Minibinder edits against an IS110 family transposase

The target is an IS110 family transposase from Methanothrix sp., possibly a single domain of it.

Target sequence: MKRQENKACGADIHKRFLMACILSRDGSKVLNRFDMTVEGVLCFASWLKDNNCKKVAVESTGNYWHLVYQVLDDEFEFILGNAFKTRRHSGAKTDKRDAEWLAELCLNNQIEPLNDSS

Starting binder sequence: NEEKERIEEIYIELALEFIERLKRGDPKATEEARKLIKEFDKSFFKYTDTGDEELLEKLKRIAKELRRLFSQ

Co-folded model of the target and the binder:
Amino acid sequence: MKRQENKACGADIHKRFLMACILSRDGSKVLNRFDMTVEGVLCFASWLKDNNCKKVAVESTGNYWHLVYQVLDDEFEFILGNAFKTRRHSGAKTDKRDAEWLAELCLNNQIEPLNDSS
Amino acid sequence: NEEKERIEEIYIELALEFIERLKRGDPKATEEARKLIKEFDKSFFKYTDTGDEELLEKLKRIAKELRRLFSQ
């Protein structure tokens, strides 16, 4: 069964780590956490490749997304999402749920990109 | 905080340069730079937590050595 166009990753970037979720159309998901370091981002890229995931939505309020963008290169479809994203529930926000939400939006092409031509 | 912001900018600049060199396949310079980047990462987090001036000076020394390596 072909799944490569049927996967999307949501990555929520913080100063010290990124939380990532790969969501597949069959409902399966894989979650991981990486240090927000050169080595951590390299590991993140390898993890995406190991899971055959080429579509990535990223949310960040700082400049660390540049590191992720440069590591991922042209081999990935990279979407920088709007940091102004939370409308779910006031009491249910977690890093894992935020990453899952980004992945869901990315999988359904529901992210309005901040930087299409980057 | 201006000093923390400045050293963070330096880190991102050097990290981006390192990644570019890694993509070019320059393994000798990349391997030494990789060790320095790892040390920078470790020391930076400790510096942001403590404000230790010895860690700040260490970060400056690592940055200087990385710039030297990248100028080769």

All structures and binding effects described here are computed predictions, not measurements.

1. R34->Y and K38->A, both in binder helix 2, leave predicted binding about the same. R34 forms a salt bridge with target E39, and K38 rests against that same glutamate. Y34 keeps a packing contact but has no charge to pair, while A38 makes no lasting contact. The positive charges beside E39 appear dispensable, and the starting design stays in place.

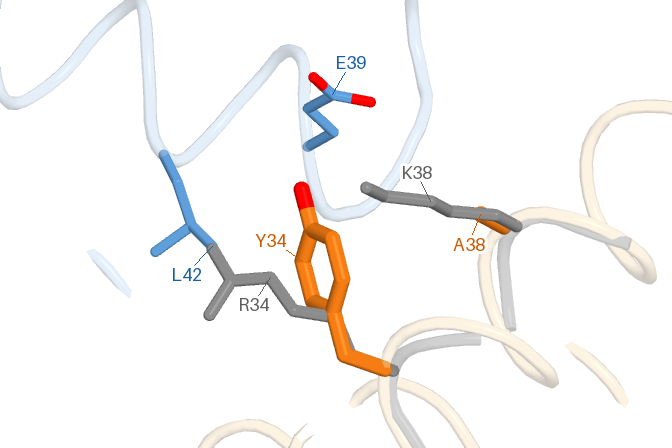
R34->Y and K38->A near target E39 and L42, with old side chains in gray, new ones in orange and target residues in blue. These views use one predicted model apiece and draw its polar contacts as dashes; a bond that most other predictions lack is treated as absent in the text.

2. With I37->E in helix 2, the binder is predicted to bind more weakly. Both side chains lie against target V38, and binder I19 now reaches that valine too. Contact is preserved, so the likely cost is chemical: a carboxylate beside a nonpolar side chain gives up some water without gaining a partner. I37 stays.

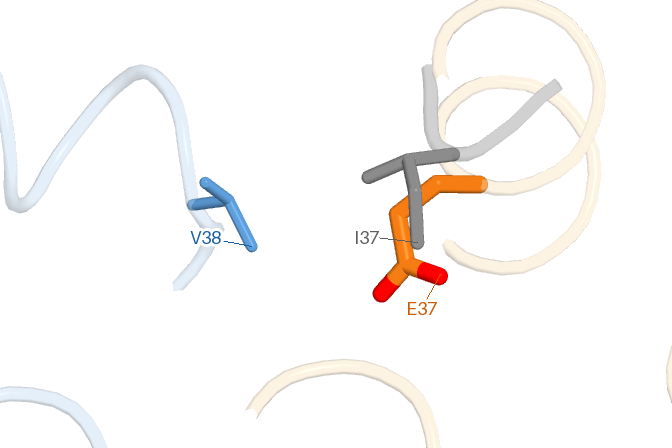
I37->E beside target V38.

3. F45->D, further along helix 2, scores level with the starting design. The phenyl ring lies against target R16 and T37, whereas the short aspartate only grazes R16 and forms no salt bridge with it. The ring's packing alone seems to contribute little. The edit is not kept.

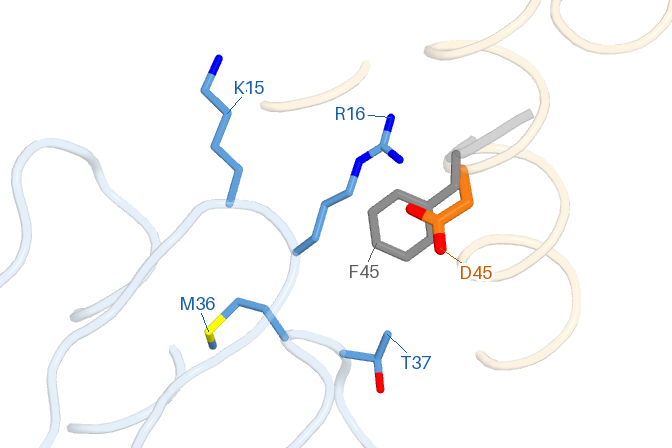
F45->D with target K15, R16, M36 and T37.

4. The variant with L16->Q in helix 1 and D41->L in helix 2 is expected to be a much weaker binder. In the starting design, L16 nestles against target H66, L67 and Q70, and D41 touches target T37. The variant cannot be placed reliably on the target, so its contacts are unknown. A polar amide may suit the patch around L67 poorly, or leucine may be a poor neighbour for T37, but the effects cannot be separated. Both edits are dropped.

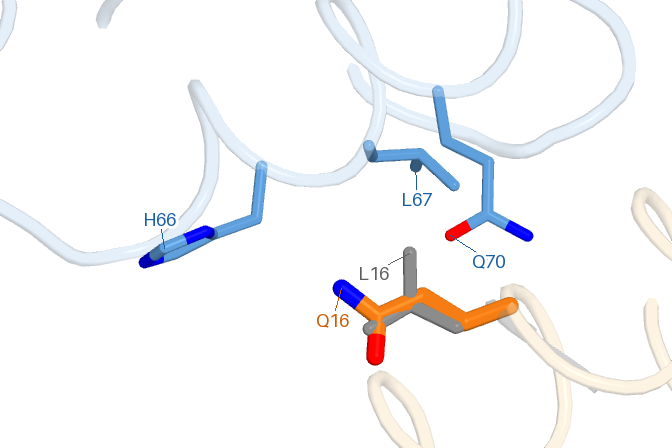
L16->Q near target H66, L67 and Q70, with the variant overlaid on the earlier design's pose.

5. E8->L, early in helix 1, is expected to reduce affinity. E8 both leans on target Y64 and hydrogen-bonds to it. Leucine keeps the packing but cannot make the bond, which suggests that this tyrosine is better served by a polar partner here than by extra hydrophobic surface. E8 is retained.

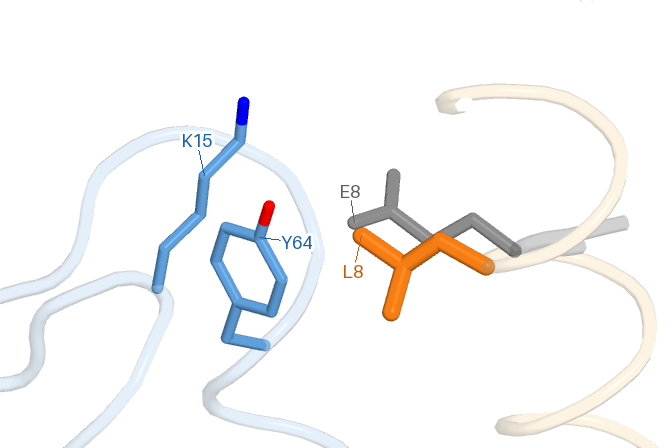
E8->L with target K15 and Y64.

6. Y11->W and L22->D in helix 1 make no clear difference to predicted binding. Y11 hydrogen-bonds to the backbone of target V38; W11 instead spreads against target M36, Y64 and L67. D22 gives up the leucine's contact with target L42. Nearby binder residues adjust: I19 reaches L42, D41 bonds to the V38 backbone and E8 pairs with target K15, while K23 loses its packing on target D73. Gains and losses may cancel, and neither edit is kept.

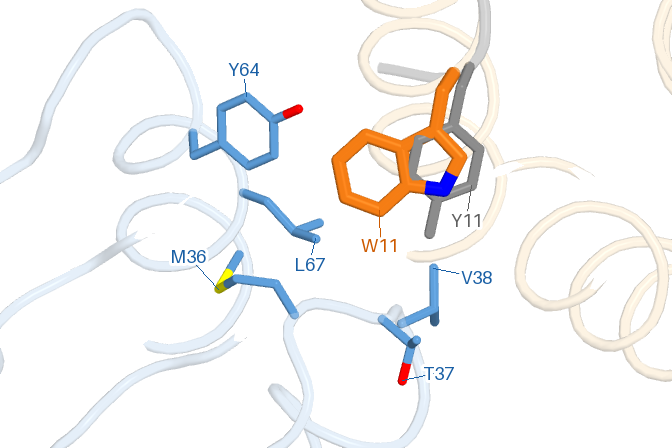
Y11->W among target M36, T37, V38, Y64 and L67.

7. Carrying L16->I in helix 1 and F45->Y in helix 2, the binder is predicted to bind more tightly. I16 covers the same target residues as leucine, H66, L67 and Q70, although the backbone hydrogen bond to Q70 disappears. Y45 stays against target R16, and its hydroxyl allows hydrogen bonds to the backbone of target K15 and M36. Binder I19 replaces L22 against target L42, and K23 no longer packs against D73. The new hydrogen bonds are a plausible source of the gain, but neither edit is tested alone. Both are carried forward in the best design so far.

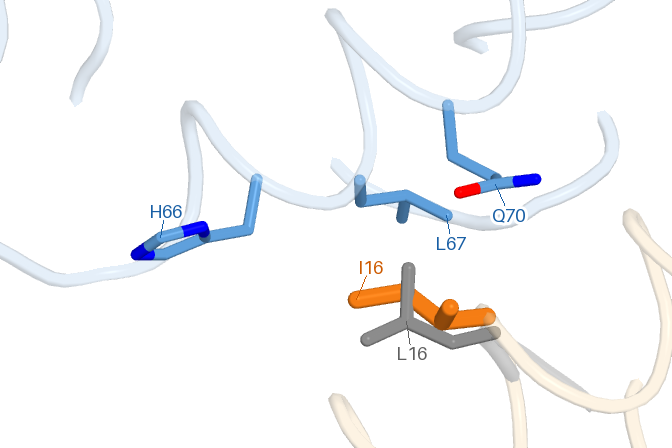
L16->I against target H66, L67 and Q70.

8. K38->A and T48->D in helix 2 score about the same as the best design so far. A38 again loses touch with target E39. D48 replaces the threonine's hydrogen bond to target R16 with salt bridges to both K15 and R16. The charges are complementary, but ion pairs on an exposed loop compete with water, which may explain the lack of a net gain. The edits are set aside.

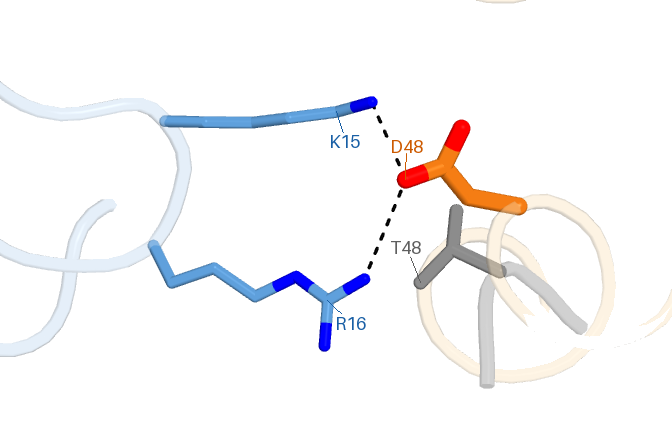
T48->D facing target K15 and R16.

9. Predicted affinity holds steady with Y11->M and I19->V in helix 1. M11 keeps the contact with target Y64 but loses the hydrogen bond to the V38 backbone. The smaller V19 still meets target Q70 and V71 but falls short of V38 and L42. Binder L22 returns to L42 and D41 bonds to the V38 backbone, so neighbours may be making up for both losses. Y11 and I19 remain.

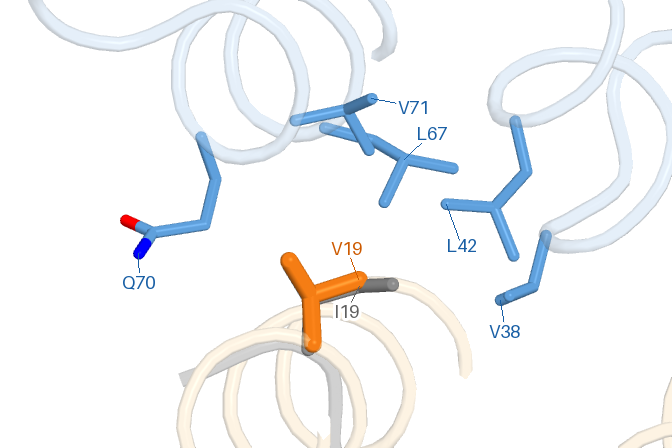
I19->V with target V38, L42, L67, Q70 and V71.

10. D41->E in helix 2 is expected to enhance affinity. Like the aspartate, E41 lies against target T37, and it adds a hydrogen bond to the backbone of target V38. The extra methylene probably lets the carboxylate reach a backbone NH comfortably. Aspartate makes this bond in variants 6 and 9, but only where Y11 has been replaced; glutamate makes it alongside the bond from Y11. E41 joins I16 and Y45 in the best design so far.

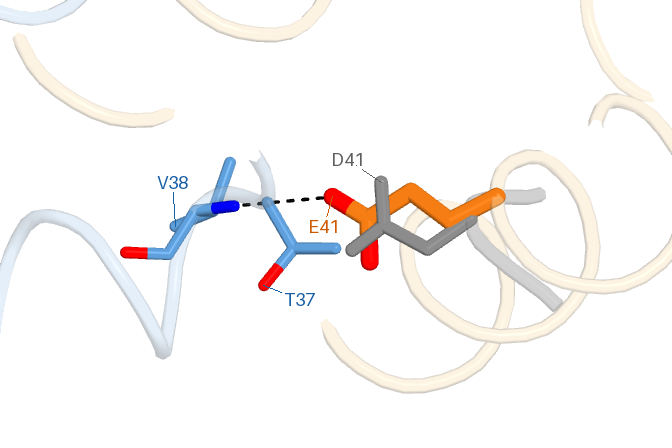
D41->E beside target T37 and V38.

11. S71->A, near the end of helix 3, has no appreciable effect on predicted binding. Neither side chain makes a lasting contact with the target. A backbone hydrogen bond appears between binder Y45 and target R16, with no evident link to this distant edit. S71 stays.

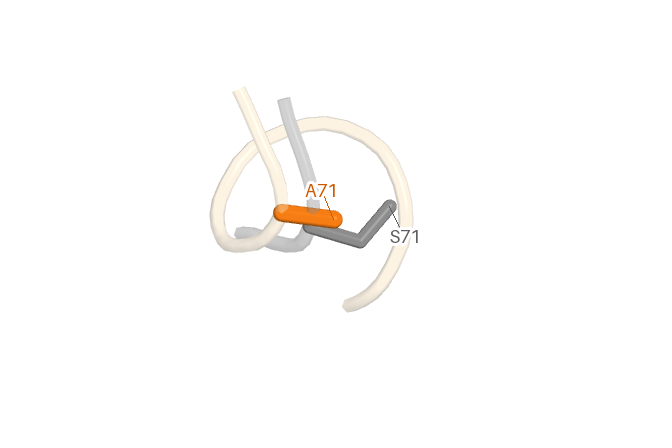
S71->A, with no target residue close enough to be drawn.

12. The K23->R variant, edited at the end of helix 1, scores on a par with the best design so far. Lysine hydrogen-bonds to the backbone of target Q70 and forms a salt bridge with target D73. Arginine does both and also packs against D73. The two long cations appear interchangeable here, and K23 is kept.

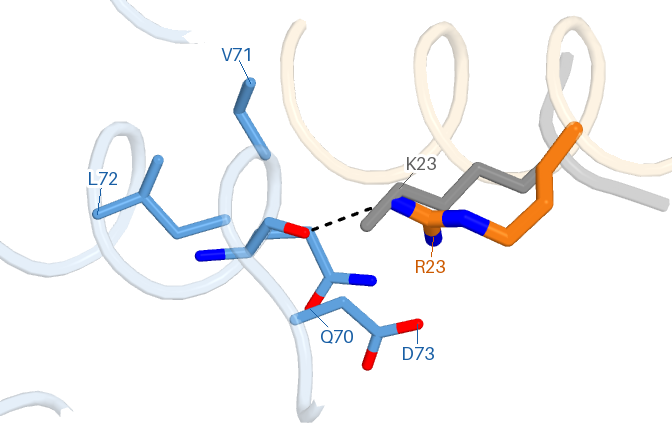
K23->R with target Q70, V71, L72 and D73.

13. Together, I12->Y in helix 1 and F44->I in helix 2 give a variant that scores below the best design so far. I12 fits against target N63 and Y64. The larger Y12 leaves N63, lies against Y64 and L67, and hydrogen-bonds to the backbone of target K15. I44 loses the phenylalanine's faint contact with Y64. Binder E8 and Y11 both lose hold of Y64, and new bonds to K15 from E8 and Y45 apparently do not compensate. Disruption around Y64 would fit variant 5, though either edit could be responsible. Neither is kept.

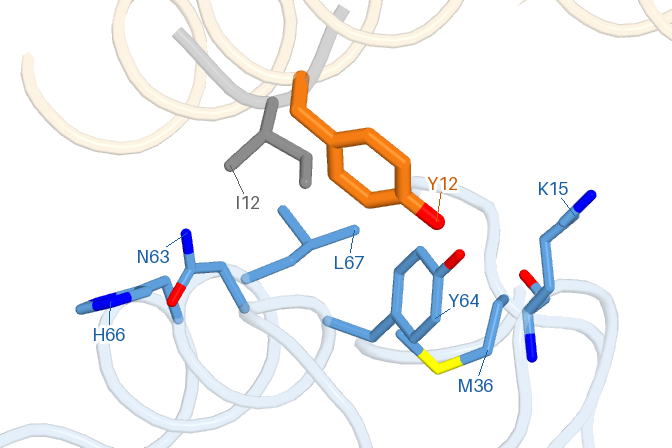
I12->Y among target K15, M36, N63, Y64, H66 and L67.

14. A15->G in helix 1 and E53->P in helix 3 leave expected affinity essentially unchanged. The A15 methyl group touches target L67, while glycine only brushes L67 and V38. Binder I19 gains contact with L67, perhaps filling in. Position 53 has no stable contact with the target as either residue. Neither edit is adopted.

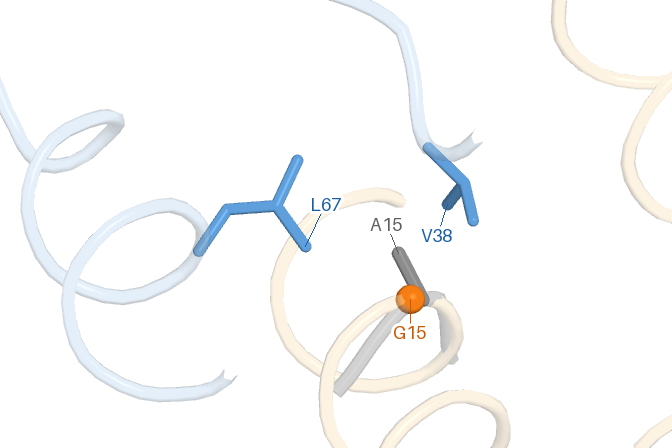
A15->G beside target V38 and L67.

15. With K23->H in helix 1, the binder is predicted to bind about as tightly as before. Histidine loses the salt bridge to target D73, but it hydrogen-bonds to the backbone of target Q70 and V71 and rests against V71 and D73. Lysine, arginine and histidine all bond to the Q70 backbone, so a hydrogen-bond donor may be enough here without a full charge. K23 remains.

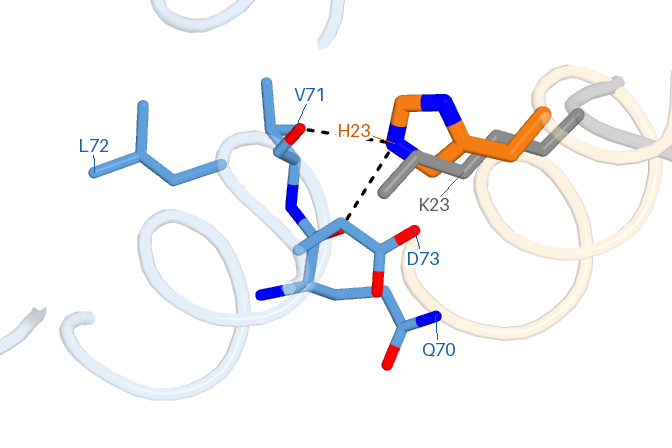
K23->H with target Q70, V71, L72 and D73.

16. Y45->W in helix 2 scores neither above nor below the best design so far. In that design, Y45 lies against target R16 and T37 and bonds to the M36 backbone. W45 keeps only the R16 contact, while binder E8 gains a salt bridge to target K15. Losing the hydroxyl at no clear cost argues against crediting it alone for the gain in variant 7. Y45 stays.

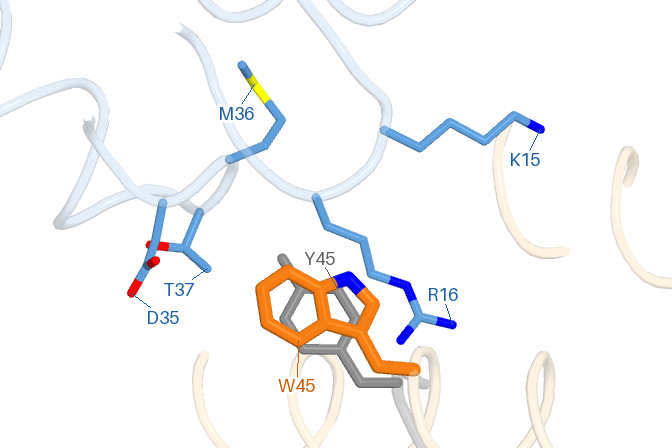
Y45->W with target K15, R16, D35, M36 and T37.

17. A15->G and E20->R, both in helix 1, produce no real change in predicted binding. G15 again has only glancing contact with target V38 and L67. Position 20 skims target Q70 whether it is glutamate or arginine, so the charge reversal probably has little to act on. The edits are not kept.

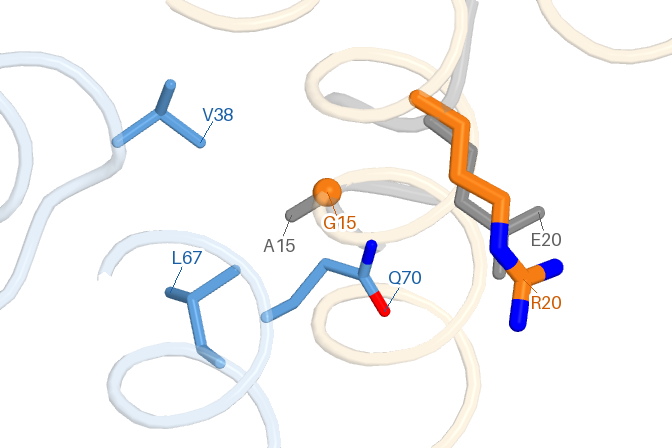
A15->G and E20->R near target V38, L67 and Q70.

The best design overall is variant 10, which carries L16->I, D41->E and F45->Y. It is predicted to bind much more tightly than the starting design, and its interface is modelled with confidence.

Final binder sequence: NEEKERIEEIYIELAIEFIERLKRGDPKATEEARKLIKEFEKSFYKYTDTGDEELLEKLKRIAKELRRLFSQ

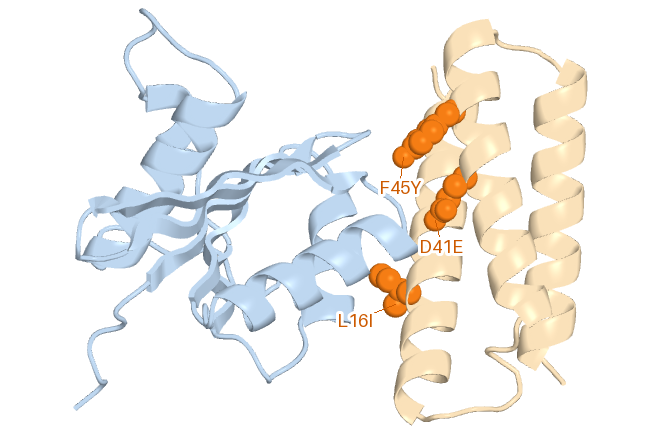
The whole final complex, with the target in pale blue, the binder in pale orange and side chains that differ from the start as orange spheres.

For this target, the predictions favor a nonpolar centre edged with hydrogen bonds, presented by binder helices 1 and 2. Aliphatic side chains at binder positions 12, 16, 19 and 37, together with F18, cover target V38, L42, Y64, L67 and V71. Around them, the predictions favor a glutamate at 8 to bond with target Y64 and a glutamate at 41 to reach the V38 backbone. E41 is the only edit that improves predicted binding on its own; I16 and Y45 are supported as a pair.

Other positions look more forgiving. Binder position 23 accepts several hydrogen-bond donors, and 11 and 45 accept varied side chains. Adding salt bridges to target K15 and R16 brings no predicted gain, and removing the one to E39 brings no predicted loss. The predictions argue against an acid at binder position 37 and against trading the polar group at 8 for leucine. They also disfavor Q16 combined with L41, and Y12 combined with I44, the latter pair stripping existing contacts from target Y64.